The target is a DUF5615 domain-containing protein from a Chloroflexota bacterium.

Target sequence: MSQPKIRFYLDENMDPKISEQLRRRGLDALSARDVGLLNVADGVQLRFAAAHGRVLCSKDSDFADPANWVVKHDGIAYFPDRSVSIGYAINALLELYRKETAENLKNSLRYL

Starting nanobody, numbered sequentially along the chain: EVQLVESGGGLVQAGGSLRLSCVASGIKSLSESLAWYRQPPGNERDWVATITPAGSYSADSVKGRFTVSRDNAKNTLYLQMNSLEPEDTATYYCWDIDRDIWGQGTLVTVSS

This is the structural model for those sequences.
Amino acid sequence: MSQPKIRFYLDENMDPKISEQLRRRGLDALSARDVGLLNVADGVQLRFAAAHGRVLCSKDSDFADPANWVVKHDGIAYFPDRSVSIGYAINALLELYRKETAENLKNSLRYL
Amino acid sequence: EVQLVESGGGLVQAGGSLRLSCVASGIKSLSESLAWYRQPPGNERDWVATITPAGSYSADSVKGRFTVSRDNAKNTLYLQMNSLEPEDTATYYCWDIDRDIWGQGTLVTVSS
Repeated sequence: MSQPKIRFYLDENMDPKISEQLRRRGLDALSARDVGLLNVADGVQLRFAAAHGRVLCSKDSDFADPANWVVKHDGIAYFPDRSVSIGYAINALLELYRKETAENLKNSLRYL
Repeated sequence: EVQLVESGGGLVQAGGSLRLSCVASGIKSLSESLAWYRQPPGNERDWVATITPAGSYSADSVKGRFTVSRDNAKNTLYLQMNSLEPEDTATYYCWDIDRDIWGQGTLVTVSS
């Protein structure tokens, strides 16, 4: 019985080329820019990711504080260094995908 | 108490059109971030379209065929569905993302 694979949702502060490159590698990735959720509250981003069964990928430190988790979610992948390269972010998310299960990420935070 | 009620679903032949409505009650106005989702029989909910002050966006599978709009005076969200295909068969839900309120759904069945 196969385990559900991690699906990604990139916050508007993540370069959309990251989601494009993940998709080119066969991963299921979507960005806030793809769905038109620009300049919306952080709560909207987390709700959308959770409703879509996706790990929220963000550089926004507000997501690193559980007091801001307005809903139960499918995981948060947080990049504390806002200056990380696109290549670093892609490799970090690929490593997360390979090493973690979707179940293990539920309601969890990972520093990348 | 706040409720969202979808209507306009039904049985339609492939190639046909339907317009779905989502009416809010118990609040003065719908929020700024609104969406349509659908749940095909036996499958998970999937994103269809989003509307915010920045504009409207649709999933690739419905782009060019479905148009989301809103009428603030009537406190109503719409989904115009044209060129319907059997694969569009699903229960359609409206979602007020800011308030995290879902409607009860309206069934759309597209026959060949």

All structures and binding outcomes here are computed predictions, not measurements.

## Candidate 1

Problem: Binder Y57, in CDR2, rests on target V35 and G36. Characterise the predicted effect of Y57->M on binding.

Solution: Strongly favourable, making this the incumbent, the best design so far. M57 keeps both contacts. Binder T50 gains a hydrogen bond to the target's V35 backbone, and binder Y37 replaces D46 in bonding to target H52, though some framework packing is lost. Flexible methionine may let the interface settle better.

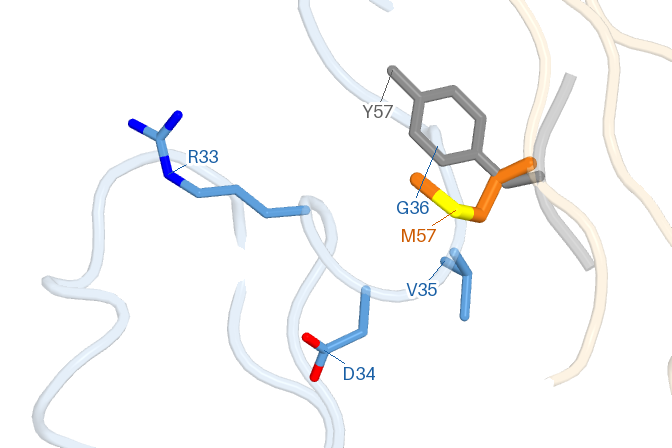
Y57->M beside target R33 to G36, with the old side chain gray, the new one orange and target residues blue. Each close-up shows one of several predicted models, with close polar atoms joined by dashes; the description keeps to bonds found in a majority of the models.

## Candidate 2

Problem: Binder T52, in CDR2, grazes target G36, L37 and V40. Is the T52->A variant predicted to bind more strongly or more weakly than the incumbent?

Solution: Neither, so the incumbent stays. A52 grazes the same residues. Binder A54 gains target L38 while M57 loses target G36, perhaps an even trade.

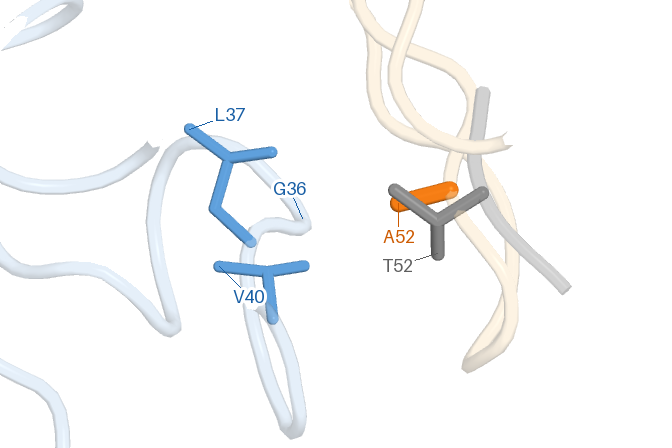
T52->A beside target G36, L37 and V40.

## Candidate 3

Problem: Binder G55 (CDR2) has no steady contact, while the D98 backbone (CDR3) hydrogen-bonds to target R47. How does G55->H + D98->N stack up against the incumbent?

Solution: Behind it on predicted binding. H55 reaches target G36 and L38, and N98 keeps the bond. Losing negative charge near R47 may hurt, but neither swap is isolated here.

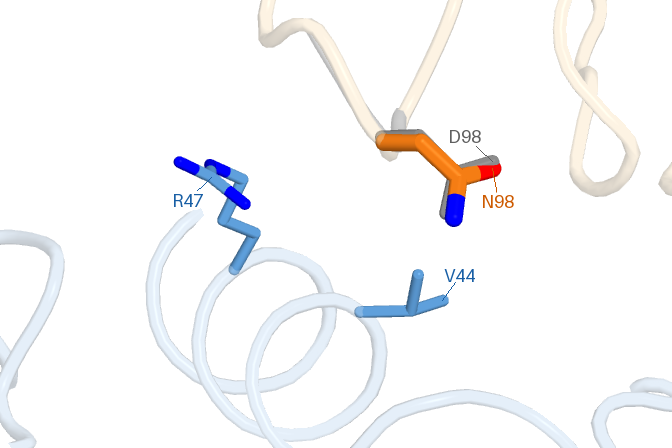
D98->N beside target V44 and R47.

## Candidate 4

Problem: Binder S58, in CDR2, makes no lasting target contact. Characterise the effect of S58->Y.

Solution: Very unfavourable: predicted binding suffers greatly, and no reliable pose emerges. Contacts cannot explain this, though tyrosine's bulk might disturb the loop.

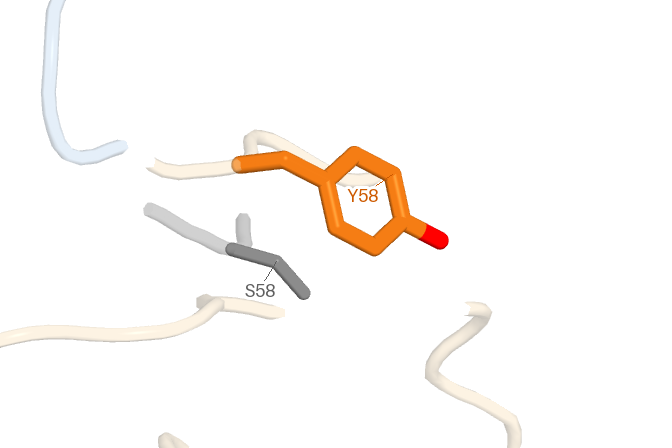
S58->Y, with no target residue near enough to draw.

## Candidate 5

Problem: Binder T52 skims target G36, L37 and V40, and G55 has no steady partner. Does T52->A + G55->H give a stronger binder or a weaker one?

Solution: Neither; predicted binding is about equal. H55 meets target G36 and L38, while binder M57 loses G36. Histidine seems tolerated, which points to D98->N as the liability in candidate 3.

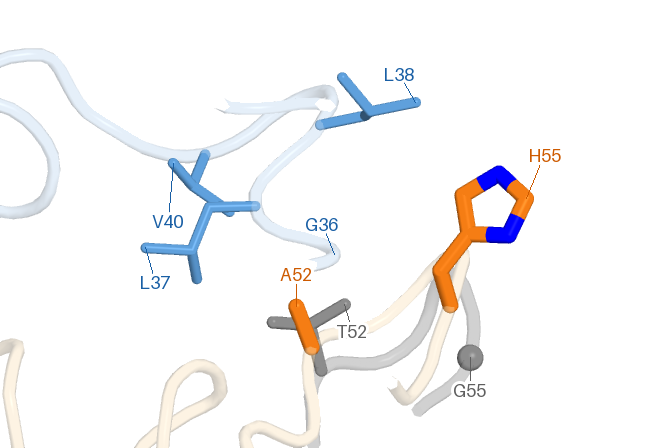
T52->A + G55->H beside target G36, L37, L38 and V40.

## Candidate 6

Problem: Binder S33, in CDR1, lies against target V44, and T52 brushes target G36, L37 and V40. How does S33->A + T52->A compare with the incumbent?

Solution: Ahead on predicted binding, and both swaps carry forward. A33 keeps V44, now also touched by binder D98. Binder A54 contacts target L38, which A52 also grazes. Since T52->A alone is neutral, S33->A probably drives the gain, a methyl suiting nonpolar valine better than a hydroxyl does.

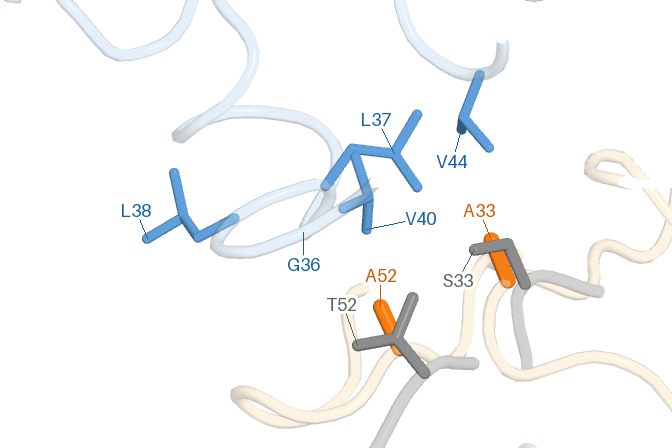
S33->A + T52->A beside target G36, L37, L38, V40 and V44.

## Candidate 7

Problem: Binder T50 (CDR2) hydrogen-bonds to the target's V35 backbone and touches its L37. Binder D100 (CDR3) lies against target R47, forming a salt bridge. Characterise the effect of T50->N + D100->N.

Solution: Favourable: predicted binding improves, and this becomes the incumbent. N50 keeps threonine's contacts, while N100 touches R47 without the salt bridge. The contacts do not explain the gain, and neither swap can yet take credit.

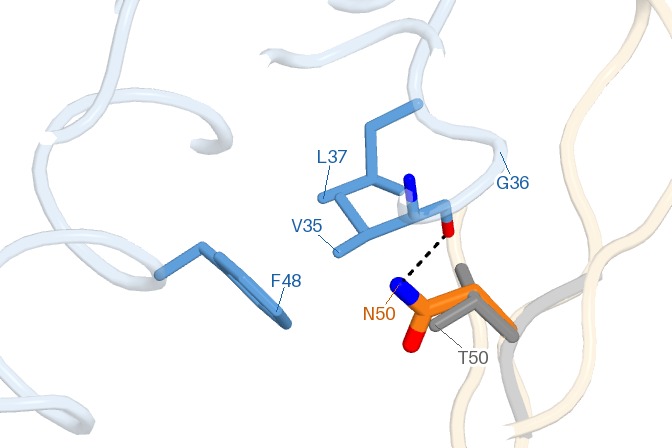
T50->N beside target V35, G36, L37 and F48.

## Candidate 8

Problem: Binder N50 bonds to the target's V35 backbone and touches its L37. Is the reversion N50->T expected to strengthen or weaken binding?

Solution: Weaken it, although T50 has the same partners. This isolates a benefit from asparagine, whose longer amide side chain may reach the backbone with better geometry.

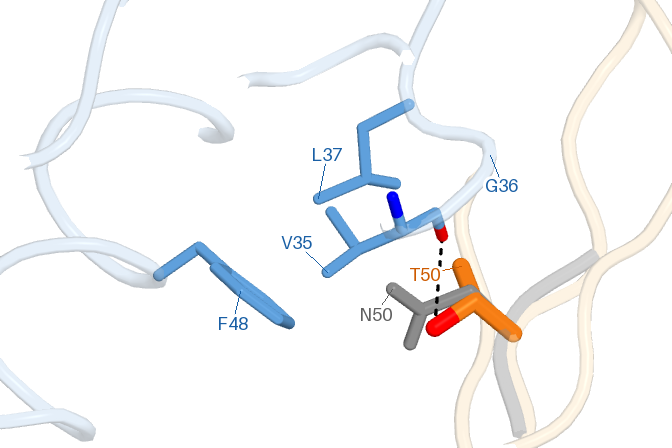
N50->T beside target V35, G36, L37 and F48.

## Candidate 9

Problem: Binder N50 engages target V35 and L37, and binder D98 engages target V44 and R47. Where does N50->E + D98->N stand against the incumbent?

Solution: Far behind on predicted binding, with no dependable pose. Glutamate may bury a charge and cannot donate a hydrogen bond to a backbone carbonyl, but D98->N may share the blame.

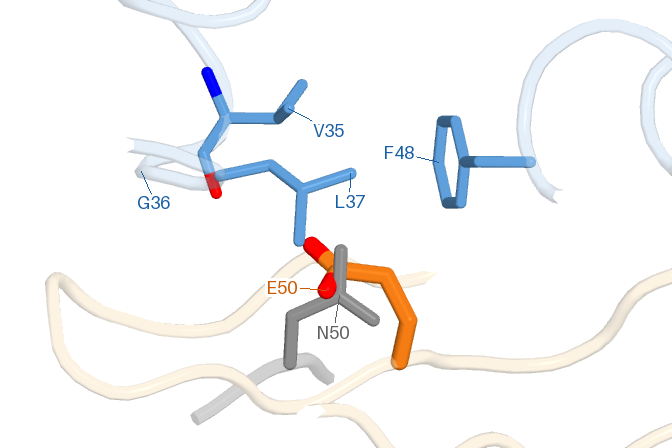
N50->E beside target V35, G36, L37 and F48.

## Candidate 10

Problem: In CDR2, binder A52 sits against target L37, and A54 against target L38. Characterise the effect of A52->F + A54->N.

Solution: Very unfavourable: predicted binding drops sharply, and the binder cannot be placed with confidence. Phenylalanine may crowd the target loop, though the swaps are not tested separately.

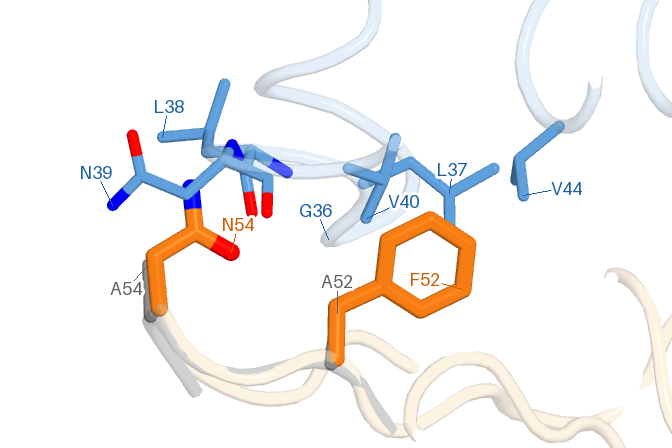
A52->F + A54->N laid onto the earlier design's pose, beside target G36 to V40 and V44.

## Candidate 11

Problem: Binder D98 touches target V44 and bonds through its backbone to target R47, which binder N100 also touches. Is the D98->P + N100->L variant a stronger binder or a weaker one?

Solution: A much weaker one in the prediction, with no trustworthy pose. Proline restricts the backbone and lacks an amide hydrogen, so it may distort CDR3. Leucine could also contribute.

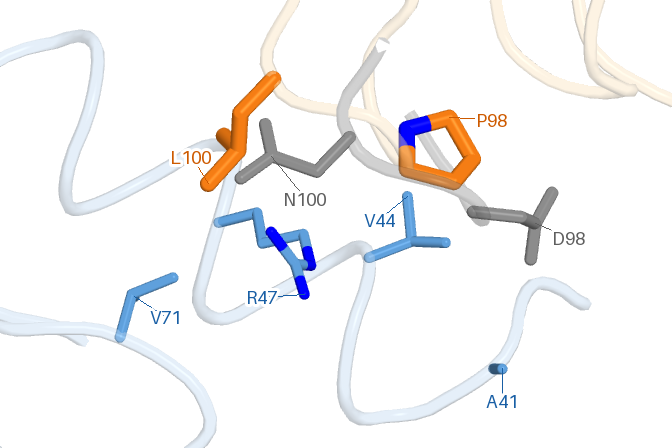
D98->P + N100->L beside target A41, V44, R47 and V71.

## Candidate 12

Problem: Binder E32 (CDR1) only just reaches target N39, and G55 grazes target G36. How does E32->V + G55->Y stack up?

Solution: Roughly level on predicted binding, so the incumbent stays. V32 has no steady contact. Y55 bonds to the target's R33 backbone and covers its G36 and L38, but binder A54 loses L38, possibly cancelling the benefit.

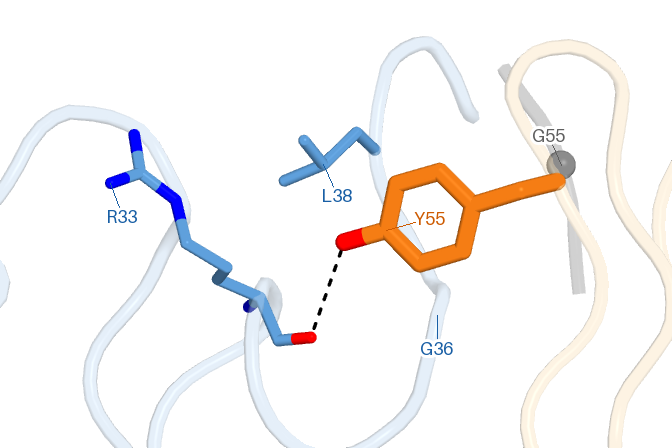
G55->Y beside target R33, G36 and L38.

## Candidate 13

Problem: Binder N50 and D98 hydrogen-bond to target V35 and R47 respectively, and touch target L37 and V44. Characterise the effect of N50->L + D98->L.

Solution: Predicted binding suffers badly. L50 contacts target L37 and F48, and L98 keeps V44, but both hydrogen bonds vanish and binder W47 loses F48. Nonpolar packing apparently cannot repay those losses.

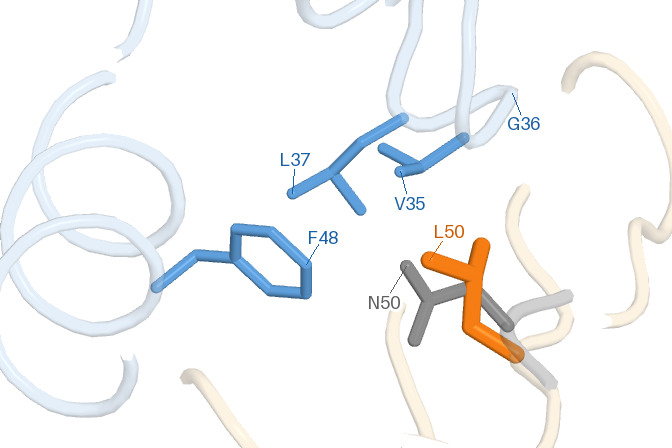
N50->L beside target V35, G36, L37 and F48.

## Candidate 14

Problem: Binder N50 bonds to the target's V35 backbone while resting on its L37. Is N50->M predicted to bind more strongly or more weakly?

Solution: Far more weakly. M50 touches target L37 and F48 but loses the bond. Binder M57 gains target D34, while binder W47 again loses F48. A large nonpolar residue here seems both to forfeit the bond and to displace the tryptophan.

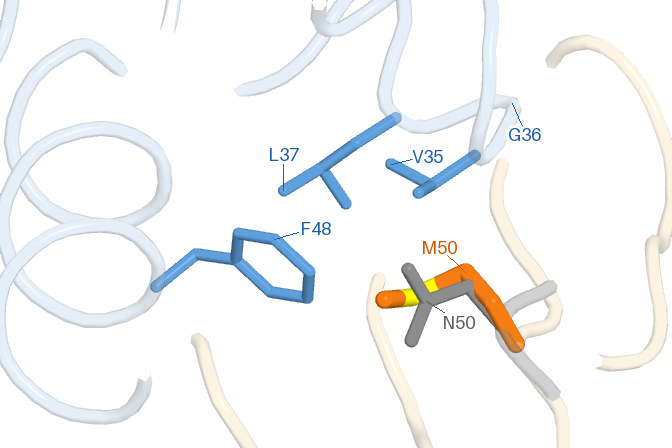
N50->M beside target V35, G36, L37 and F48.

## Candidate 15

Problem: Binder A54 leans on target L38. How does A54->S compare with the incumbent?

Solution: About level on predicted binding, and it is not kept. S54 retains the contact and adds a hydrogen bond to the L38 backbone, which may merely repay the cost of stripping water from the hydroxyl.

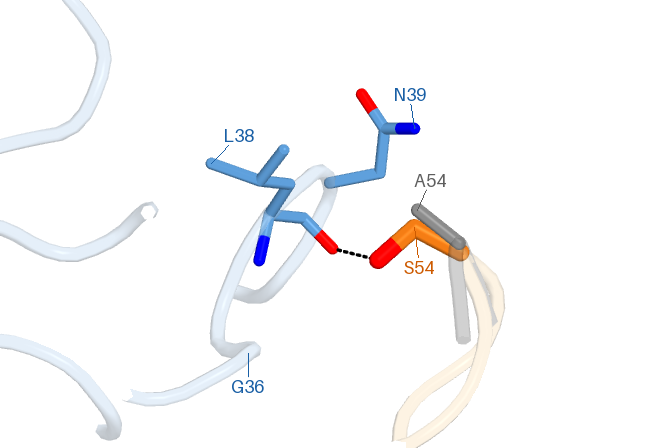
A54->S beside target G36, L38 and N39.

## Candidate 16

Problem: Binder N50 contacts target V35 and L37, and binder D98 contacts target V44 and R47. Characterise the effect of N50->S + D98->Y.

Solution: Unfavourable: predicted binding declines. Yet those contacts persist, Y98 adds target A41, binder E32 bonds to the A41 backbone, and binder I97 reaches target L37. Contacts do not explain the decline; serine's shorter reach or the lost charge might.

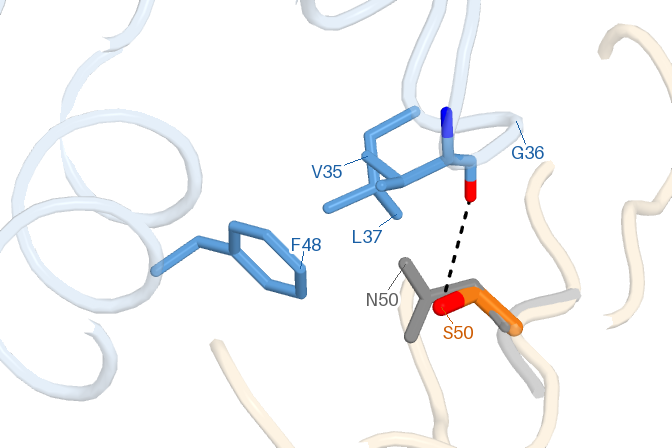
N50->S beside target V35, G36, L37 and F48.

## What this target wants

The best design is candidate 7, carrying S33->A + T50->N + T52->A + Y57->M + D100->N. It is predicted to bind far better than the start, with a confidently modelled interface.

Final sequence: EVQLVESGGGLVQAGGSLRLSCVASGIKSLSEALAWYRQPPGNERDWVANIAPAGSMSADSVKGRFTVSRDNAKNTLYLQMNSLEPEDTATYYCWDIDRNIWGQGTLVTVSS

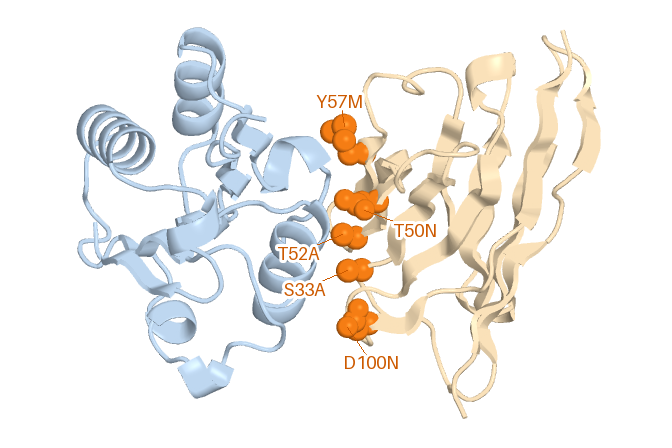
The final complex, with the target pale blue, the binder pale orange and side chains that differ from the start as orange spheres.

Along target V35 to L38, the predictions favour asparagine at binder position 50 for its hydrogen bond to the target backbone, flexible methionine at 57, and small residues at 52 and 54. Against target V44, they favour alanine at 33.

Binder Y37, W47, W95 and I97 hold the target helix spanning V44 to H52, though these aromatic and nonpolar residues are never varied. Near target R47, aspartate appears preferable at binder position 98, while the salt bridge from 100 seems dispensable.

The predictions disfavour large nonpolar residues at 50 and tyrosine at 58. Glutamate at 50, phenylalanine at 52 and proline at 98 are also suspect, although each is seen only in a paired swap. Extra contacts from 54 or 55 bring no clear predicted gain.